# Nanobody substitutions against an Lrp/AsnC ligand binding domain

The target is an Lrp/AsnC ligand binding domain-containing protein from Candidatus Nitrosotenuis chungbukensis.

Target sequence: MSESGPTMFVLISCTDGETGKTIEHLQKISSVKEIRSTDGLYDIIIKVESKTDEEFKHMFNHKIRSLDSIKYTMTLEAIDSTTY

Starting nanobody, numbered sequentially along the chain: DVQLVESGGGLVQAGGSLRLSCAASGFTFSNYNMYWGRQAPGKGREWVSGISAYTGTTAYASSVKGRFTISRDNAKNTLYLQMNNLKPEDTALYYCVKSDIVNRLVIDPDDPDAYWGQGTQVTVSS

Every structure and binding outcome here comes from prediction, with nothing measured in the laboratory.

## I101->S and N103->G

In the binder's CDR3, I101 rests against target R36. Binder N103 touches target Q27, E34 and I35 and hydrogen-bonds to the I35 backbone. The mutant ranks worse than the starting design, which is kept. The calculation cannot place it reliably, perhaps because both smaller residues give up contact and glycine loosens the loop.

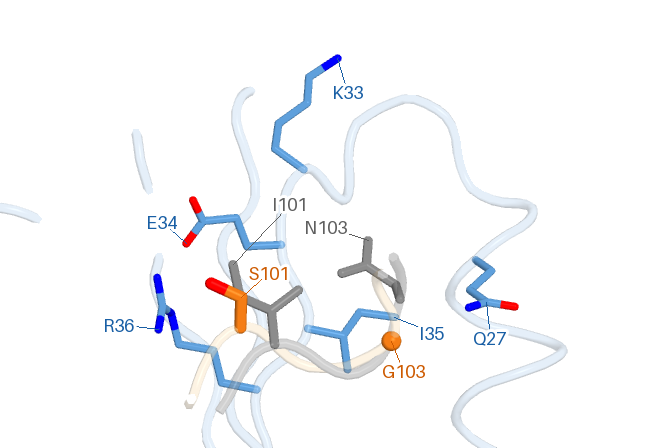
I101->S and N103->G overlaid on the earlier pose near target Q27 and K33 to R36, with old side chains gray, new ones orange and target residues blue. In every panel, a dashed line is a polar contact in that particular model; the discussion ignores those that don't recur across predictions.

## N31->K and D100->S

Binder N31, in CDR1, hydrogen-bonds through its backbone to target S37. Binder D100, in CDR3, lies against target R36 and pairs backbones with S37. The calculation favors this mutant, making it the best design so far.

The old contacts persist. K31 adds salt bridges to target D39 and D43 and a hydrogen bond to the T38 backbone, while S100 hydrogen-bonds to R36. A positive charge plausibly suits this acidic patch, though neither substitution can be credited alone.

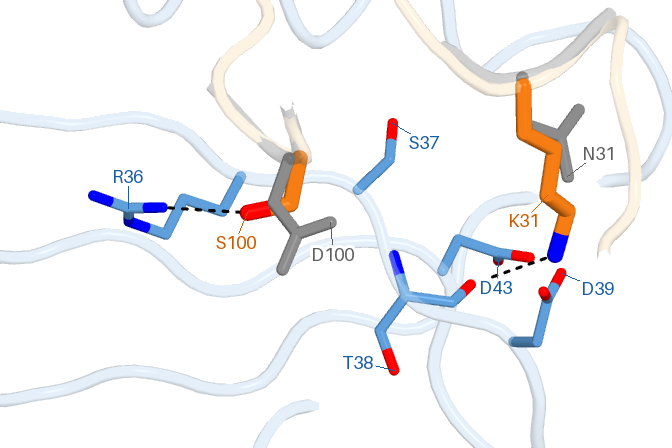
N31->K and D100->S with target R36 to D39 and D43.

## T55->A and N103->Q

Binder T55, in CDR2, only grazes target E24, while binder N103 meets target Q27, E34 and I35. The pair is predicted to be helpful, and both substitutions carry forward.

A55 has no lasting target contact. Q103 still lies along E34 and I35 and bonds to the I35 backbone. Elsewhere, binder K31 gains a hydrogen bond to the target Y42 backbone, and binder Y32 and V102 reach target T38 and S37, respectively. Salt bridges from K31 to target D39 and from binder R104 to target E34 disappear. The gain may reflect a small resettling of the whole interface.

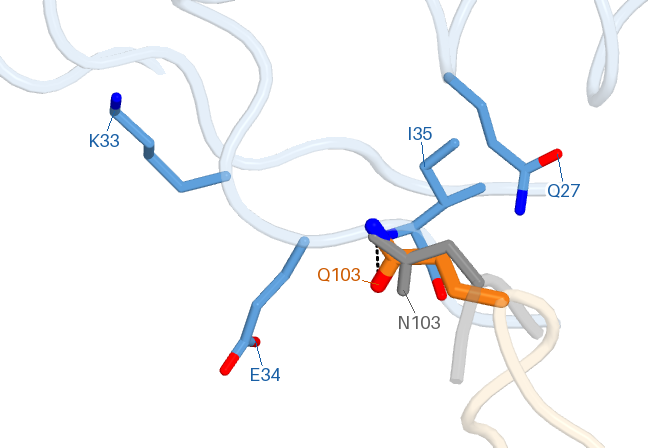
N103->Q with target Q27, K33, E34 and I35.

## F27->Y and S100->L

Binder F27, in CDR1, brushes target D39. Binder S100 hydrogen-bonds to target R36 and pairs backbones with S37. This mutant ranks far worse and is dropped.

Y27 stays marginal. L100 retains the backbone pairing and lies against R36, but has no hydroxyl to bond with it. Binder T28 also loses its backbone hydrogen bond to D39, so either loop could be responsible.

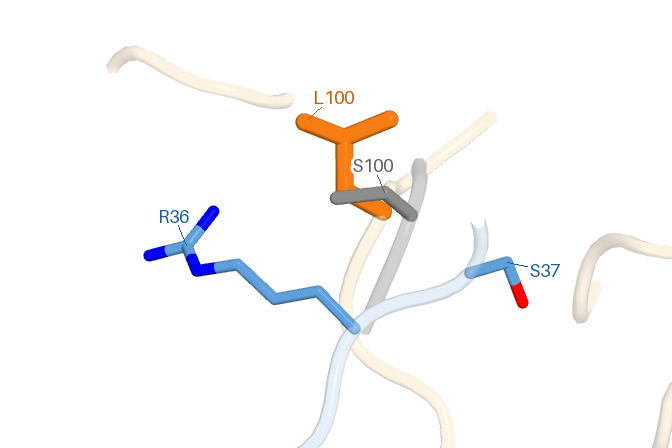
S100->L with target R36 and S37.

## S100->K

This substitution alone replaces the binder serine that bonds to target R36 and S37. The calculation strongly disfavors it and finds no dependable binding mode. A long, positive side chain beside R36 probably brings both crowding and repulsion.

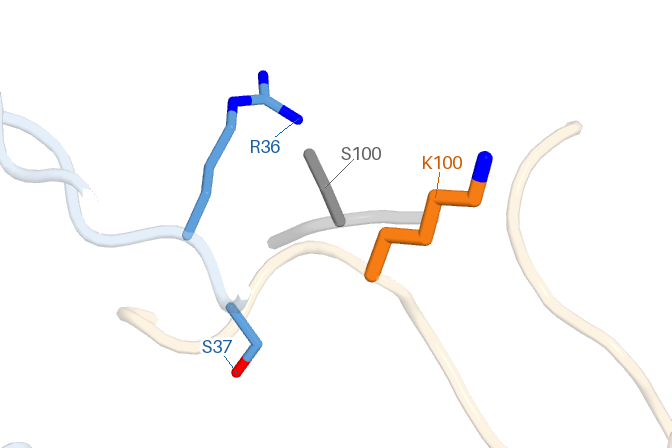
S100->K with target R36 and S37.

## K31->N and S100->D

These substitutions restore two starting residues. Binder K31 bonds to target S37, T38, Y42 and D43, and binder S100 to target R36 and S37. Against the best design so far, the mutant ranks far worse, and its placement is uncertain. Asparagine cannot form the D43 salt bridge, and the result supports the value of K31 and S100 as a pair.

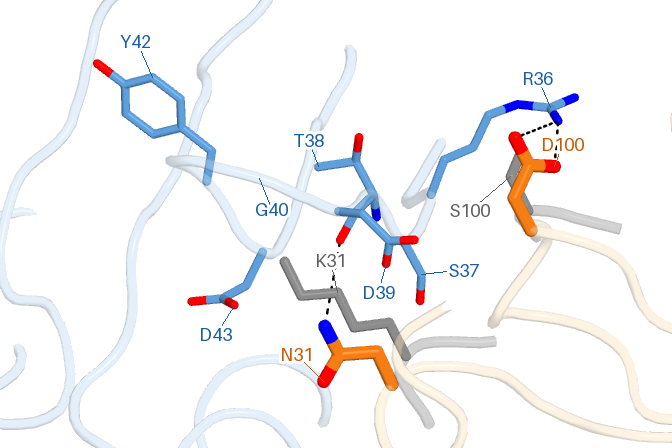
K31->N and S100->D with target R36 to G40, Y42 and D43.

## Y32->N and D113->E

Binder Y32, in CDR1, covers target S37, T38 and D39 and hydrogen-bonds to the D39 backbone. Binder D113, in CDR3, forms a salt bridge with target R36. Together the substitutions are predicted to be very harmful, and no clear complex emerges. Glutamate preserves the charge, so losing the aromatic ring is the more obvious suspect, although the longer acid might also fit poorly.

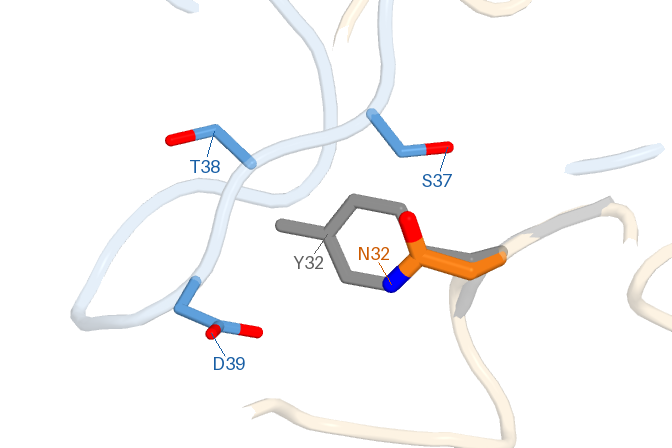
Y32->N overlaid on the earlier pose, with target S37, T38 and D39.

## Q103->G and R104->P

Binder Q103 lies along target E34 and I35 and bonds to the I35 backbone. Its CDR3 neighbor R104 has no persistent target contact. The mutant is heavily disfavored, with no trustworthy predicted arrangement. Glycine removes a contacting side chain and proline restricts the backbone, either of which could unsettle the loop.

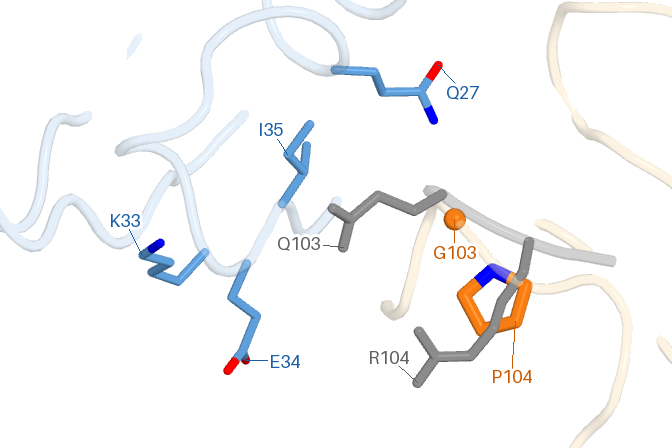
Q103->G and R104->P with target Q27, K33, E34 and I35.

## T28->N and Y32->G

Binder T28, in CDR1, hydrogen-bonds to target D39 through both backbone and side chain. Binder Y32 spans target S37 to D39. The result ranks far worse, and the calculation cannot settle on how it docks. Changing both residues probably undermines CDR1's hold around D39.

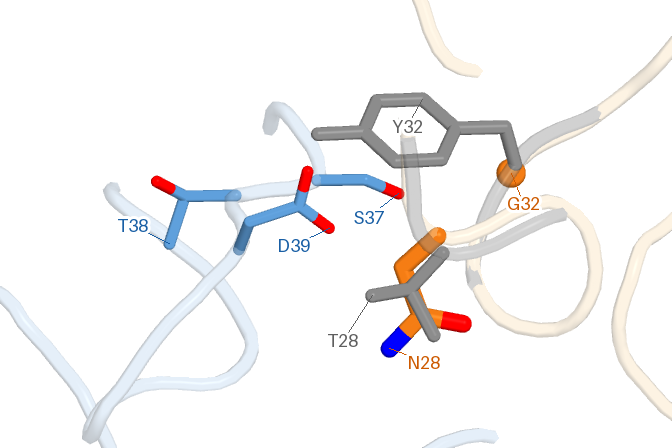
T28->N and Y32->G overlaid on the earlier pose, with target S37, T38 and D39.

## F27->W and S100->T

Binder F27 has only a glancing contact with target D39, whereas binder S100 bonds to target R36 and S37. The calculation disfavors this mutant, so it is set aside.

T100 reproduces the serine's contacts and W27 remains peripheral, but binder T28 loses its backbone bond to D39. The same loss accompanies F27->Y, suggesting that a larger ring shifts CDR1. Threonine's extra methyl group may carry its own cost.

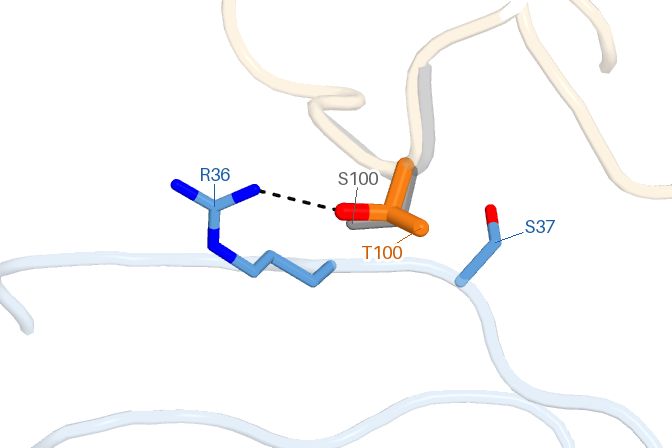
S100->T with target R36 and S37.

## K31->R and D113->P

Binder K31 bonds to target S37, T38 and Y42 and forms a salt bridge with D43. Binder D113 forms one with target R36. This combination is predicted to be very harmful and leaves the binding mode unresolved. Proline removes the charge facing R36, while arginine's broad tip may not fit the lysine's site.

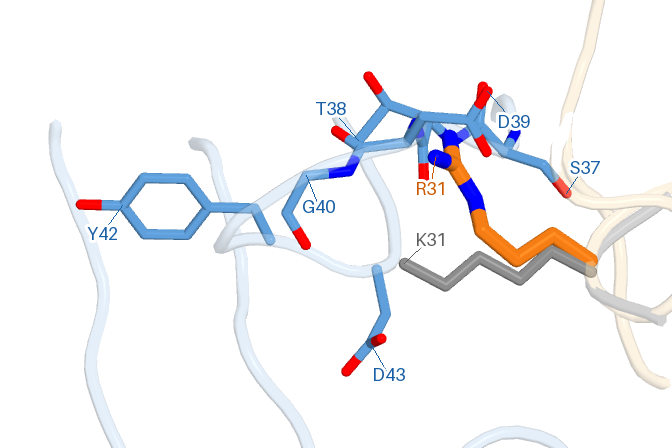
K31->R overlaid on the earlier pose, with target S37 to G40, Y42 and D43.

## Y32->N

Here only the binder tyrosine covering target S37 to D39 changes. The mutant ranks far worse and cannot be positioned with confidence. Asparagine can hydrogen-bond but offers much less surface, so the ring probably matters. This substitution is enough to account for the earlier result with D113->E, leaving the glutamate's effect unknown.

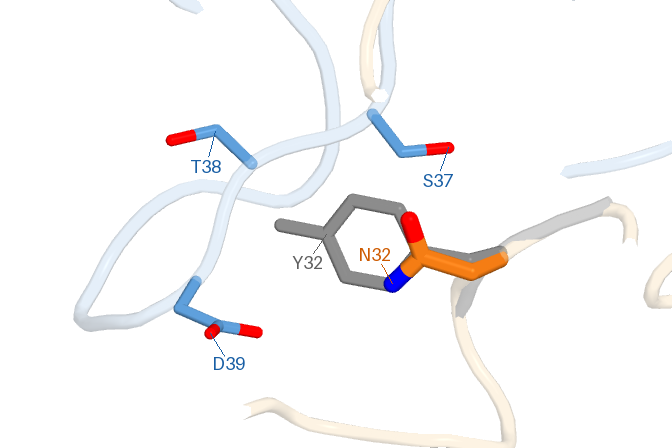
Y32->N overlaid on the earlier pose, with target S37, T38 and D39.

## Y54->L

Binder Y54, in CDR2, sits against T19, G20 and I23 of a target helix. Leucine is strongly disfavored by the calculation, which yields no reliable complex. A flat ring can lie close over a helix at a glycine, and a shorter, branched side chain probably fits less well.

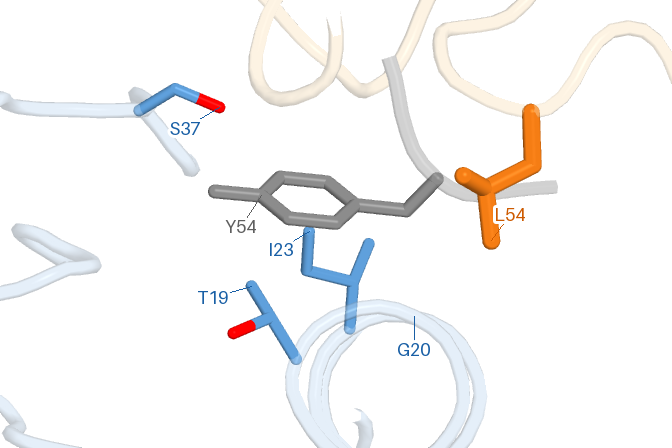
Y54->L with target T19, G20, I23 and S37.

## Y54->F and Q103->P

Binder Y54 touches target T19, G20 and I23, and binder Q103 touches target E34 and I35. This mutant ranks far worse, with its orientation left in doubt. Phenylalanine retains the ring but loses the hydroxyl, while proline removes the glutamine's amide and constrains CDR3. With both changed, the need for the hydroxyl remains an open question.

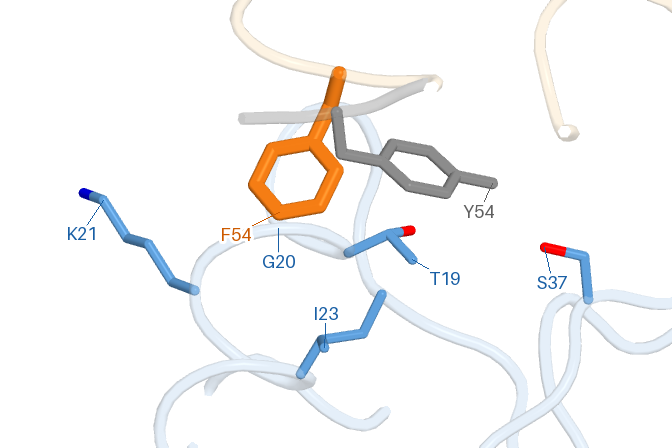
Y54->F overlaid on the earlier pose, with target T19, G20, K21, I23 and S37.

## K31->Q and S100->D

Binder K31 reaches the target's T38 and Y42 backbones and the D43 carboxylate, while binder S100 bonds to target R36. The pair is predicted to be very harmful, and no firm placement is found. As with asparagine, neutral glutamine gives up the D43 salt bridge. Both mutants also carry D100, so the lysine's share is not isolated.

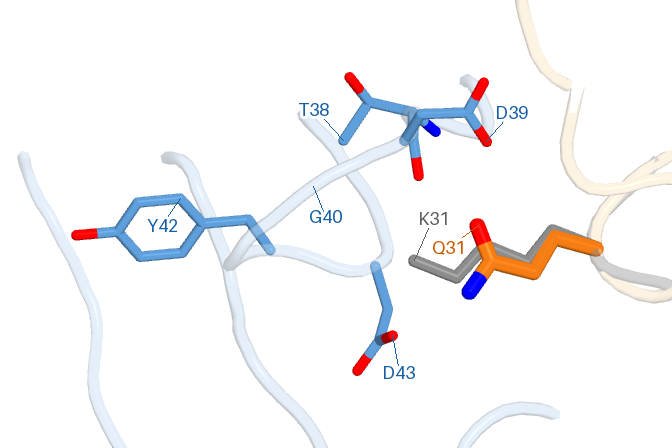
K31->Q overlaid on the earlier pose, with target T38, D39, G40, Y42 and D43.

## V102->L

Binder V102, in CDR3, nestles against target I23, I35, R36 and S37 and pairs backbones with I35. The mutant ranks better and becomes the best design so far.

L102 keeps these contacts and also reaches target I44. The longer side chain probably fills the hydrophobic patch between helix and strands more completely. That appears to outweigh binder Y32's loss of contact with target T38 and of its bond to the D39 backbone.

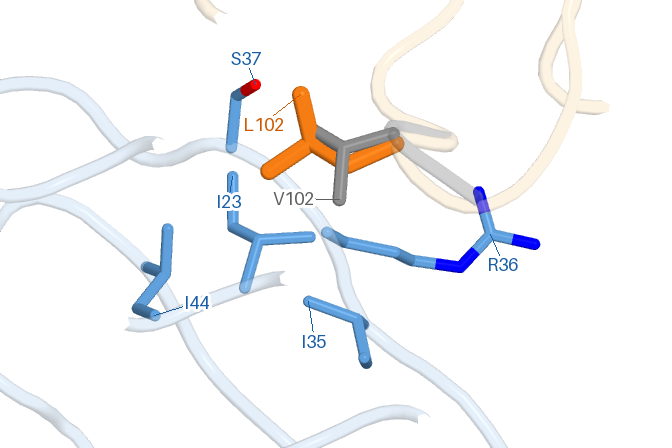
V102->L with target I23, I35, R36, S37 and I44.

## K31->R and I101->R

Binder K31 forms the salt bridge with target D43, and binder I101 leans on target R36. The calculation strongly disfavors the two arginines and gives no credible docking. R101 may repel R36. Both mutants containing R31 fare poorly, but each has another plausible cause.

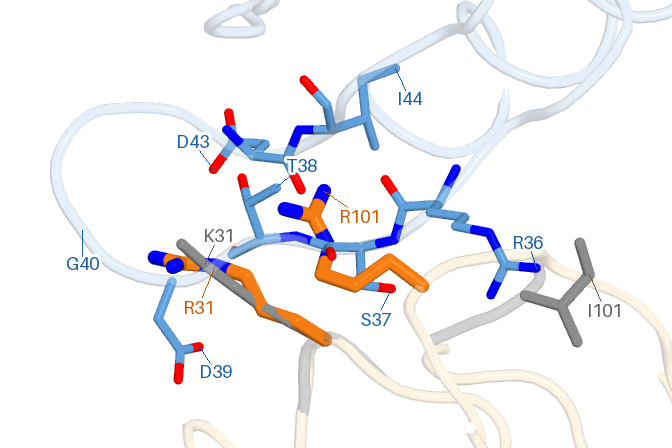
K31->R and I101->R overlaid on the earlier pose, with target R36 to G40, D43 and I44.

## S99->R

Binder S99, in CDR3, makes only faint contact with target R36. Arginine here is predicted to be very harmful, and the complex becomes ill-defined. As with S100->K, bulk and positive charge near R36 are the likely problem.

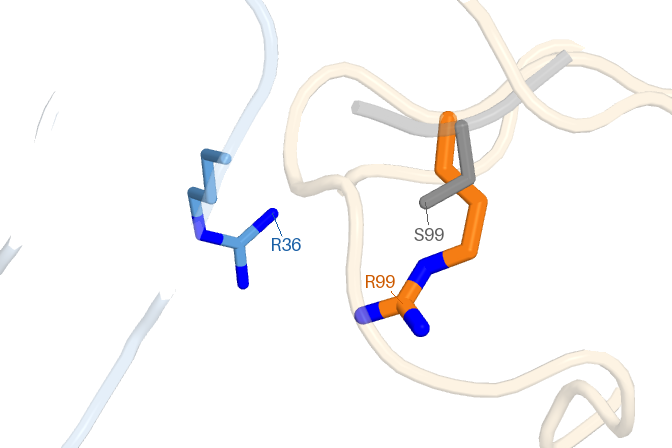
S99->R with target R36.

## S100->D and I101->Q

Binder S100 hydrogen-bonds to target R36 and pairs backbones with S37, while binder I101 rests on R36. The mutant ranks far worse and is not kept.

D100 preserves the pairing and gains a salt bridge with R36, but Q101 only skims target I35 and R36. Binder Y32 gains a hydrogen bond to target D39, and binder Q103 loses its backbone bond to target Q27. Lost nonpolar contact, or the cost of stripping water from aspartate, may outweigh the new salt bridge.

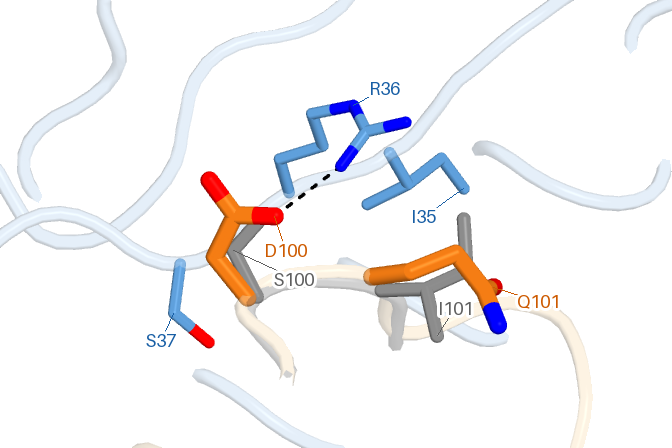
S100->D and I101->Q with target I35, R36 and S37.

## The resulting design

The best design overall carries N31->K, T55->A, D100->S, V102->L and N103->Q. It ranks far better than the start, and its interface is predicted with confidence.

Final sequence: DVQLVESGGGLVQAGGSLRLSCAASGFTFSKYNMYWGRQAPGKGREWVSGISAYAGTTAYASSVKGRFTISRDNAKNTLYLQMNNLKPEDTALYYCVKSSILQRLVIDPDDPDAYWGQGTQVTVSS

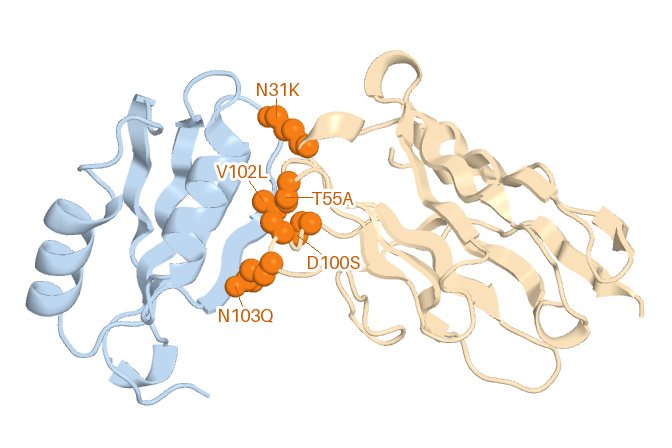
The whole final complex, with the target pale blue, the binder pale orange and side chains that differ from the start as orange spheres.

## What this target wants from a binder

The predictions favor a CDR3 that runs along the target's K33 to S37 strand, with binder positions 100 and 102 pairing backbones with S37 and I35. Leucine at 102 has the clearest individual support, reaching target I23, I35 and I44. Binder Q103 adds hydrogen bonds to target Q27 and the K33 and I35 backbones.

Around target R36, the favored binder residues are a small hydroxyl-bearing S100, a nonpolar I101 and an acidic D113. For the target's acidic D39 to D43 region, they are a hydrogen-bonding T28, a positive K31 and an aromatic Y32. Binder Y54 supplies a ring against the helix at target G20. Support for binder positions 28, 31, 101, 103 and 113 comes only from contacts and paired substitutions.

The predictions argue most directly against long, positive side chains at binder 99 or 100, asparagine at 32 and leucine at 54. Less certainly, they disfavor larger rings at 27, aspartate at 100, and glycine or proline at the CDR3 positions tried.